User: The target is an invasion associated locus B family protein from a Rhodospirillaceae bacterium.

Target sequence: MKQKTILLWLIALYVAVSLNSTTRAADNTEWLGGFKDWDAAAYIDGERSGCYIVSKPKSEKGKYTKRGDVYVLVSVSPKITAGIVSFQAGYPFQEGSDINVDIDGKKYTLFTNNETALAYEGEDQLFIERMQNGKKMIVVGFSKRGTKTTDTYSLFGFTQAYETILGNSKCK

Starting minibinder: RERFRRALLRRFLRVMDELIKMGGSPAVVAMLIERYGEFRALASDDEITDEEIEEAFREYQEELRALQ

In silico complex, binder last:
């Protein structure tokens, strides 16, 4: 009874611990909700915590044979309280190019670094405000090989998702 | 001073890009972007010395590698 019972408990504990292991950084995320076309999540990474909201385009136009994941993020944390906007294009941008963004007819540009587009320094808050007041966001970029893409995002649910992460204790 | 700090920001973005290329979920990308935002703020702070910014860069570089 004693050694066989202990061994069975140790095996069960070992399997449970292995199945519940969350040692990878991305595994410590918590979904905070879906808000129409936007999802909100929080994460803990060691002593750091933060949140993001994410959306995928409703349409992705361009003559690509292979394109990676395409999405837009707004990231907040205790040290980045207003948030940082970023786009993942799923391809490397043409060097030195900007993306062109249209929110309900108003135009903006963001700089690019490889597959990522970011607001110029000091412009994140203005851009986030435009997203809060918009319905549709059209993003145009060019790849290294000159392929044009046009991605259309919905801004429905953006404000609710954004206010959700601003209010979360992990992000403030 | 400005040229040095802009070069460090470009290096930060290159490290971030390599990690994204290795496969990153939206959560991992958000973690990388958070660190970019923090470092960008430090690099623009005139009260922080160039030596302190370079030390911070190396610390962030270690943190970024830990996300792999």
């Amino acid at each position: 009874m004693k050694q066989k019972t202990i061994l069975l408990w140790l095996i069960a504990l070992y399997v449970a611990v292995s199945l519940n292991s969350t040692t990878r950084a991305a595994d410590n995320t918590e979904w905070l909700g879906g808000f129409k076309d936007w999802d909100a999540a929080a994460y803990i990474d060691g002593e750091r915590s933060g949140c993001y909201i994410v959306s995928k385009p409703k349409s992705e136009k361009g003559k690509y044979t292979k394109r990676g994941d395409v999405y837009v993020l707004v990231s907040v944390s205790p040290k980045i309280t207003a948030g940082i906007v970023s786009f993942q294009a799923g391809y490397p941008f043409q060097e030195g190019s900007d993306i062109n963004v249209d929110i309900d007819g108003k135009k903006y540009t963001l700089f690019t670094n490889n597959e990522t587009a970011l607001a110029y320094e000091g412009e994140d808050q203005l851009f986030i405000e435009r997203m809060q007041n918009g319905k549709k966001m059209i993003v145009v970029g060019f790849s290294k090989r000159g392929t044009k893409t046009t991605d259309t995002y919905s801004l429905f649910g953006f404000t609710q998702a954004y206010e959700t992460i601003l209010g979360n204790s992990k992000c403030k | 001073r400005e040229r040095f700090r802009r070069a460090l920001l470009r290096r930060f973005l290159r490290v971030m890009d390599e990690l994204i290329k290795m496969g990153g979920s939206p959560a991992v990308v958000a973690m990388l972007i958070e660190r970019y935002g923090e470092f960008r703020a430090l690099a623009s702070d005139d009260e922080i010395t160039d030596e302190e910014i370079e030390e911070a860069f190396r610390e962030y570089q270690e943190e970024l590698r830990a996300l792999q």

Reply: Every structure and outcome here is predicted; none comes from measurement.

User: The first trial changes the binder by E38->Q. E38 forms a salt bridge with target R48 and rests against K79 and I80. Would this improve predicted binding?

Reply: No, it's a lateral move, so the starting sequence remains the working design. Q38 keeps the contacts with target K79 and I80 in a shifted pose, suggesting the lost salt bridge is dispensable.

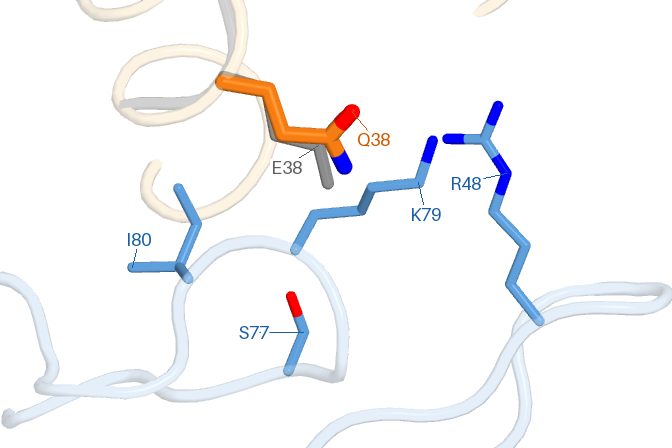
Binder E38->Q, old side chain gray and new orange, with target R48, S77, K79 and I80 in blue. Each close-up shows one of several predicted models, with close polar atoms joined by dashes; the text counts only contacts that most of the models share.

User: Binder D17 hydrogen-bonds to target N114. Which way does predicted affinity move with D17->G?

Reply: Upward, and G17 joins the working design. It only grazes target N113 and N114, so contacts don't explain the gain. Perhaps shedding water from the aspartate costs more than its hydrogen bond repays.

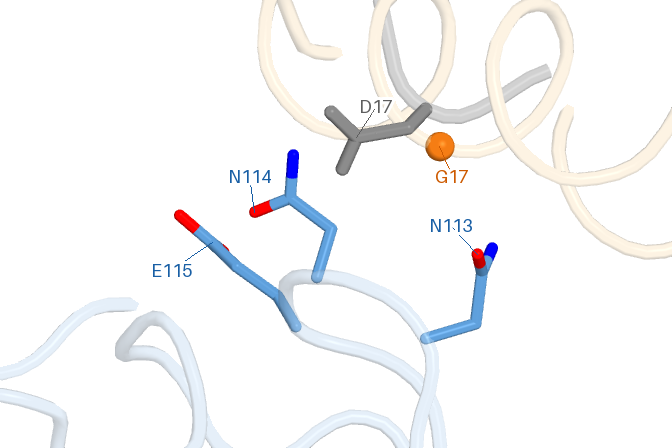
Binder D17->G with target N113, N114 and E115.

User: Binder K21 brushes target N114 and E115, and binder S44 brushes E121. Binder R35 pairs with target D45 beside the like-charged R48. Briefly: K21->L, R35->L, S44->P and predicted binding?

Reply: They impair it greatly and are dropped. L21 meets target N114 and E115, and L35 meets R48, but the pose moves and salt bridges to D45 and R48 disappear. Proline may also distort helix 2, though no change is isolated.

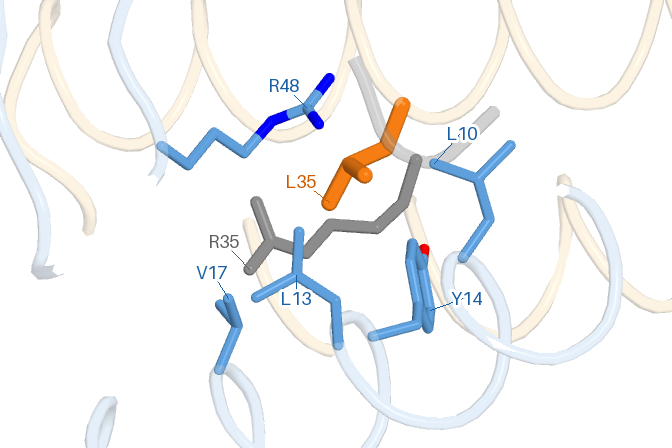
Binder R35->L, the old binder overlaid on the new pose, with target L10, L13, Y14, V17 and R48.

User: Binder R14 hardly reaches target N113. Would R14->L improve the working design?

Reply: No, predicted binding is about level, and R14 stays. Leucine is equally peripheral, which probably explains the indifference.

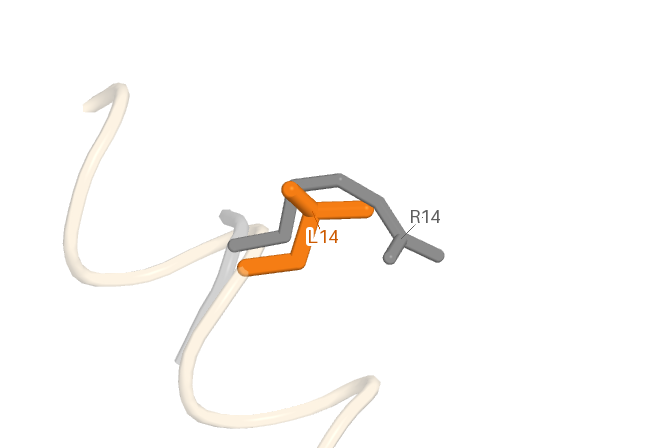
Binder R14->L, with no target residue near enough to draw.

User: Binder E34 hydrogen-bonds to target Y43 and S77 and pairs with R48. Where does predicted affinity go with E34->W?

Reply: Downward, so E34 stays. Tryptophan lies against target Y43, S49, G50, C51, V76 and S77, but the binder shifts, and its M31 and R35 lose target D45. The ring is probably too bulky here.

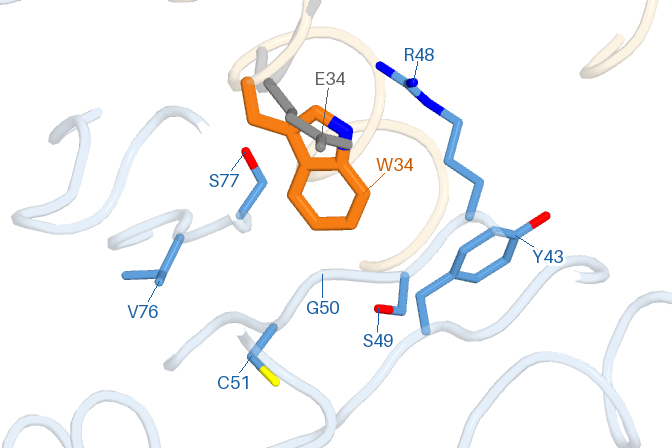
Binder E34->W with target Y43, R48, S49, G50, C51, V76 and S77.

User: Binder A27 touches target Y52, while R35 and E38 pair with target D45 and R48, respectively. What do A27->I, R35->Q and E38->H do to modelled binding?

Reply: They impair it and are discarded. I27 adds target T29, but Q35 and H38 scarcely reach the target in the altered pose. Their lost pairing and packing may outweigh the added contact.

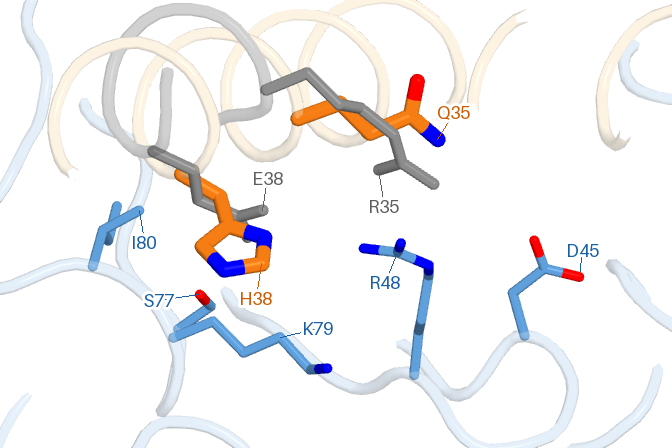
Binder E38->H and R35->Q with target D45, R48, S77, K79 and I80.

User: Binder M31 touches target A25, Y43 and D45; I33 touches target I84 and S86; R40 touches target E121 and pairs with D124. Would M31->F, I33->S and R40->N be an improvement?

Reply: No, a predicted setback, so none is kept. F31 retains target Y43 and D45, S33 retains only I84, and N40 loses the salt bridge as the pose shifts. Reduced packing or lost charge pairing could be responsible.

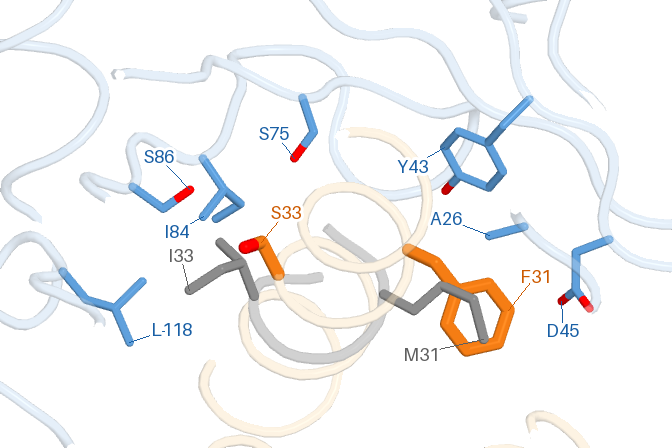
Binder M31->F and I33->S with target A26, Y43, D45, S75, I84, S86 and L118.

User: Binder K21 skims target N114 and E115. Which direction does computed affinity take with K21->T?

Reply: It stays about put, and K21 remains. Threonine gains a hydrogen bond to target N114, which may merely replace one with water.

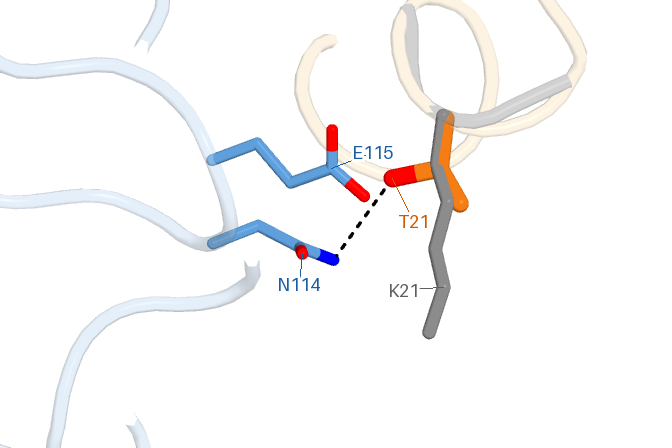
Binder K21->T with target N114 and E115.

User: Binder I33 sits on target I84 and S86, E34 bonds to target Y43, S77 and R48, and binder E63 also pairs with R48. Briefly: I33->V, E34->D, E63->S and binding?

Reply: No clear predicted effect, so the working design stands. V33 adds target L118, D34 hydrogen-bonds to target Y43 and S75, and S63 makes no lasting contact. The new contacts may offset the lost salt bridges.

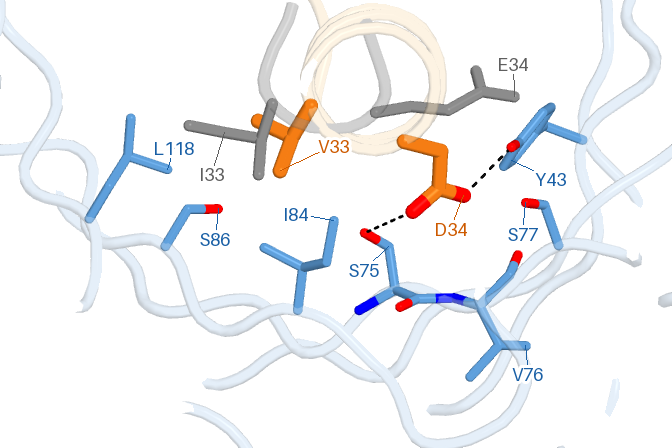
Binder E34->D and I33->V with target Y43, S75, V76, S77, I84, S86 and L118.

User: Binder V29 nestles against target L73 and Q88. Would swapping in V29->I help?

Reply: No, it's predicted to be a sideways step, and V29 stays. Isoleucine touches the same residues, so its extra carbon apparently adds little.

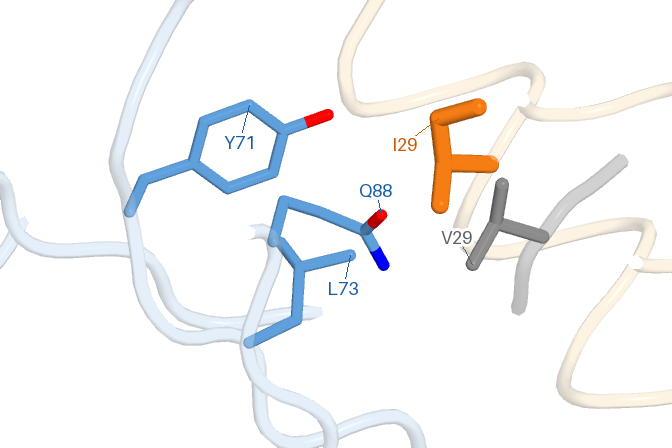
Binder V29->I with target Y71, L73 and Q88.

User: Binder L13 contacts target F111 and N113, with a backbone hydrogen bond to the latter. Binder Y36 covers target L118, and E38 meets target R48, K79 and I80. Where do L13->Q, Y36->S and E38->Y send predicted affinity?

Reply: Sharply downward, and they are dropped. No reliable pose emerges, so the new contacts are unknown. Losing hydrophobic cover over target F111 and L118 is a plausible cause, but Y38 may contribute.

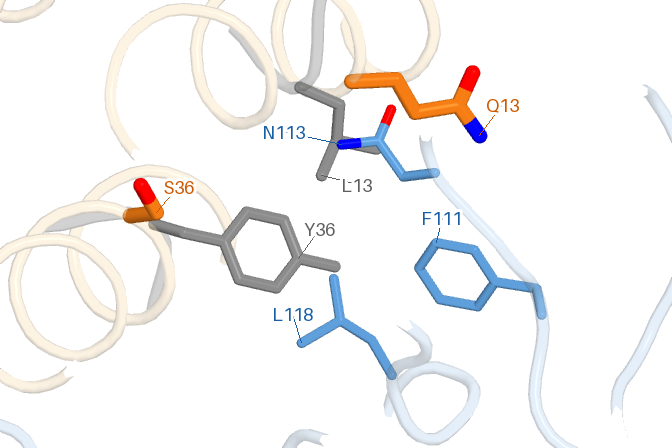
Binder L13->Q and Y36->S, overlaid on the earlier pose, with target F111, N113 and L118.

User: Binder A30 lies against target Y52, E34 bonds to target Y43, S77 and R48, and R40 pairs with target D124. How do A30->Y, E34->H and R40->Y affect predicted binding?

Reply: They impair it severely and are left behind. Y30 reaches target Y43, G50, Y52 and S75; H34 hydrogen-bonds to target S75, V76 and S77; Y40 bonds to target E121. However, salt bridges to target D45, R48 and D124 vanish. The rings together may force the observed shift in the modelled pose.

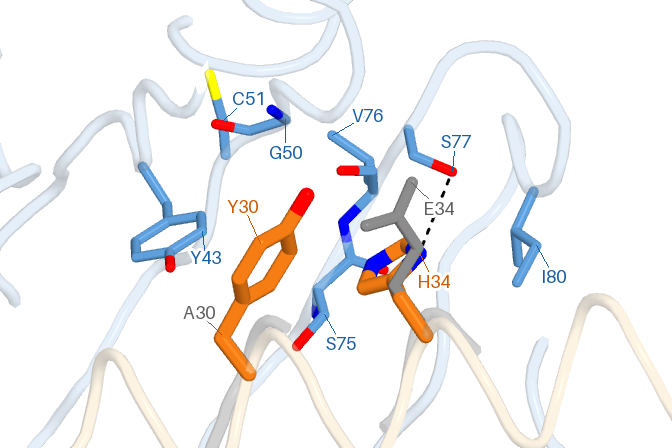
Binder A30->Y and E34->H with target Y43, G50, C51, S75, V76, S77 and I80.

User: Given binder E34's bonds to target Y43, S77 and R48, would E34->S improve the working design?

Reply: No, the prediction is roughly a tie, and E34 stays. Serine keeps the bond to target Y43, while binder E38 picks up S77. A negative charge at position 34 seems unnecessary.

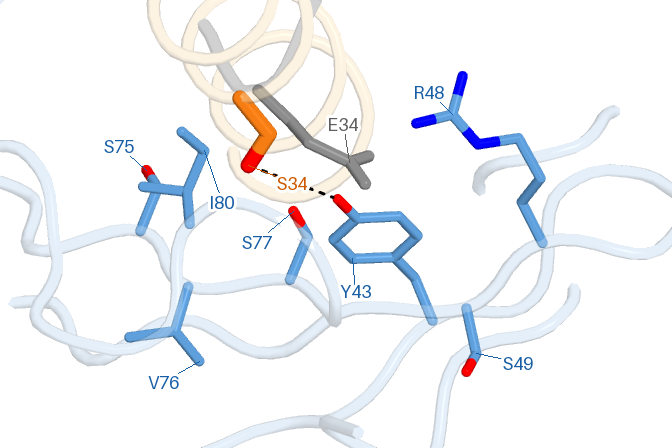
Binder E34->S with target Y43, R48, S49, S75, V76, S77 and I80.

User: Binder E34 has those same partners, M31 touches target A25, Y43 and D45, and binder Q61 has no lasting contact. Which way does predicted affinity move with M31->Q, E34->L and Q61->E?

Reply: Upward, and all three enter the working design. L34 fits against target Y43, S75, V76, S77 and I80, Q31 keeps Y43, and binder E61 stays clear of the target. Binder I33 also gains target L118. Leucine may fill this partly hydrophobic patch without tryptophan's bulk, though its contribution isn't isolated.

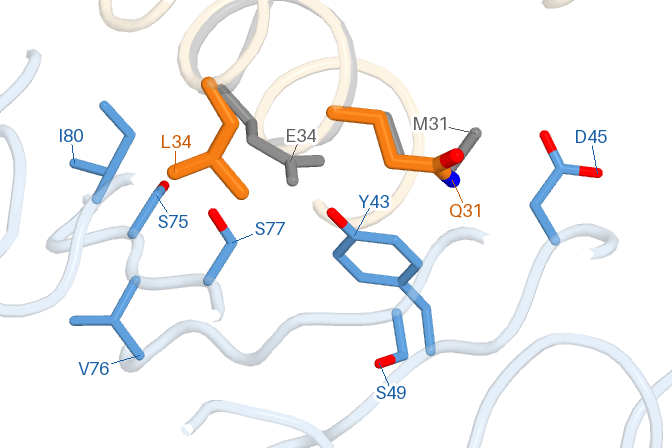
Binder E34->L and M31->Q with target Y43, D45, S49, S75, V76, S77 and I80.

User: Binder E38 still pairs with target R48 and leans on K79 and I80. Briefly: E38->S and predicted binding?

Reply: It impairs it, so E38 stays. Serine loses the salt bridge and most of the packing. Since glutamine is tolerated, reach may matter more than charge, although that comparison uses an earlier design.

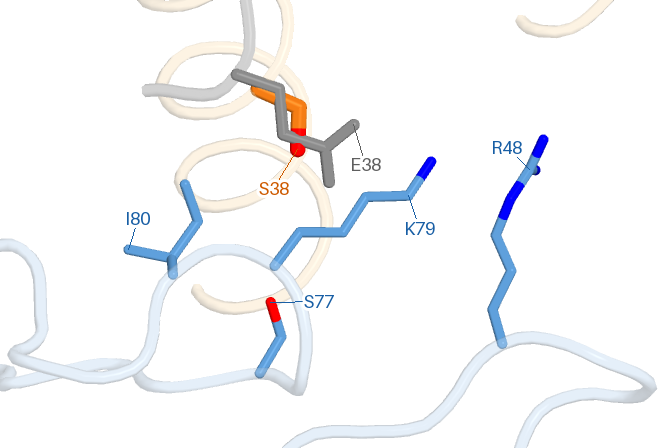
Binder E38->S with target R48, S77, K79 and I80.

User: Binder L13 contacts target F111 and N113, V29 contacts target L73 and Q88, and E63 pairs with target R48. Would L13->F, V29->I and E63->L be an improvement?

Reply: No, a large predicted setback, and none is kept. The pose shifts as F13 adds target L118, I29 keeps its partners, and L63 loses the salt bridge. V29->I alone is neutral in an earlier design, so suspicion falls on bulk at 13 or a hydrophobic residue at 63.

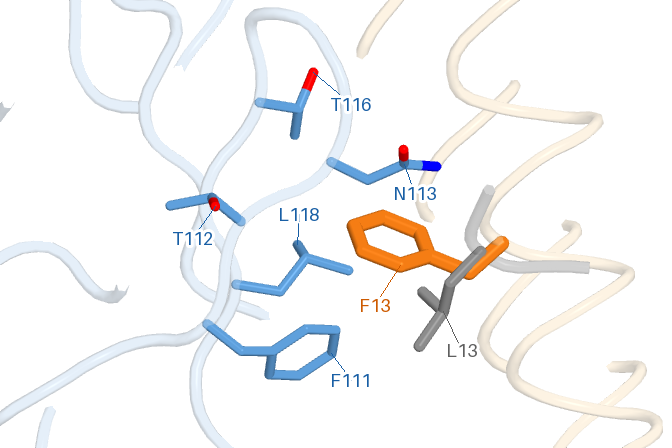
Binder L13->F, the old binder overlaid on the new pose, with target F111, T112, N113, T116 and L118.

User: Which design is best overall?

Reply: The one carrying D17->G, M31->Q, E34->L and Q61->E. It is predicted to bind far better than the start, with a confidently modelled interface.

Final sequence: RERFRRALLRRFLRVMGELIKMGGSPAVVAQLILRYGEFRALASDDEITDEEIEEAFREYEEELRALQ

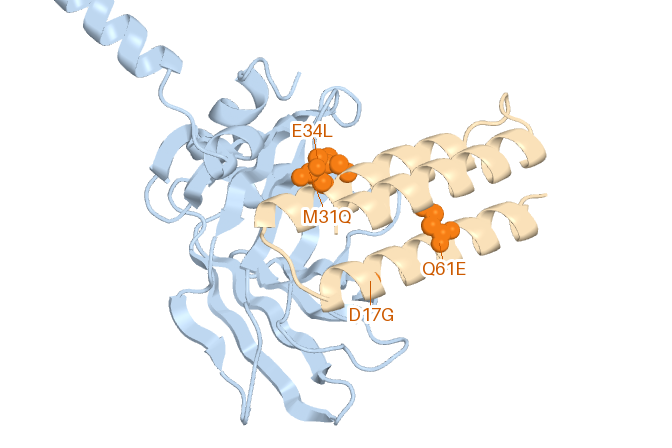
The final complex, target pale blue and binder pale orange, with side chains that differ from the start as orange spheres.

User: What does this target want from a binder?

Reply: The predictions favor a compact nonpolar face on binder helix 2: P26, A27 and A30 against target Y52, V29 against target L73, I33 against target I84 and L118, and L34 between target Y43 and I80. Small polar residues also appear tolerated at 34. Binder L13 and Y36 cover target F111 and L118.

Around that face, they favor glycine over aspartate at binder position 17 and a long polar side chain at 38. Binder R40 and E63 retain salt bridges to target D124 and R48, though neither is tested alone.

They disfavor tryptophan at 34 and serine at 38. Less certainly, since the changes come in groups, they argue against crowding 30 and 34 with rings, putting proline at 44, or making 13, 33 and 36 smaller or more polar. Extra contacts seem a poor trade when they displace the binder.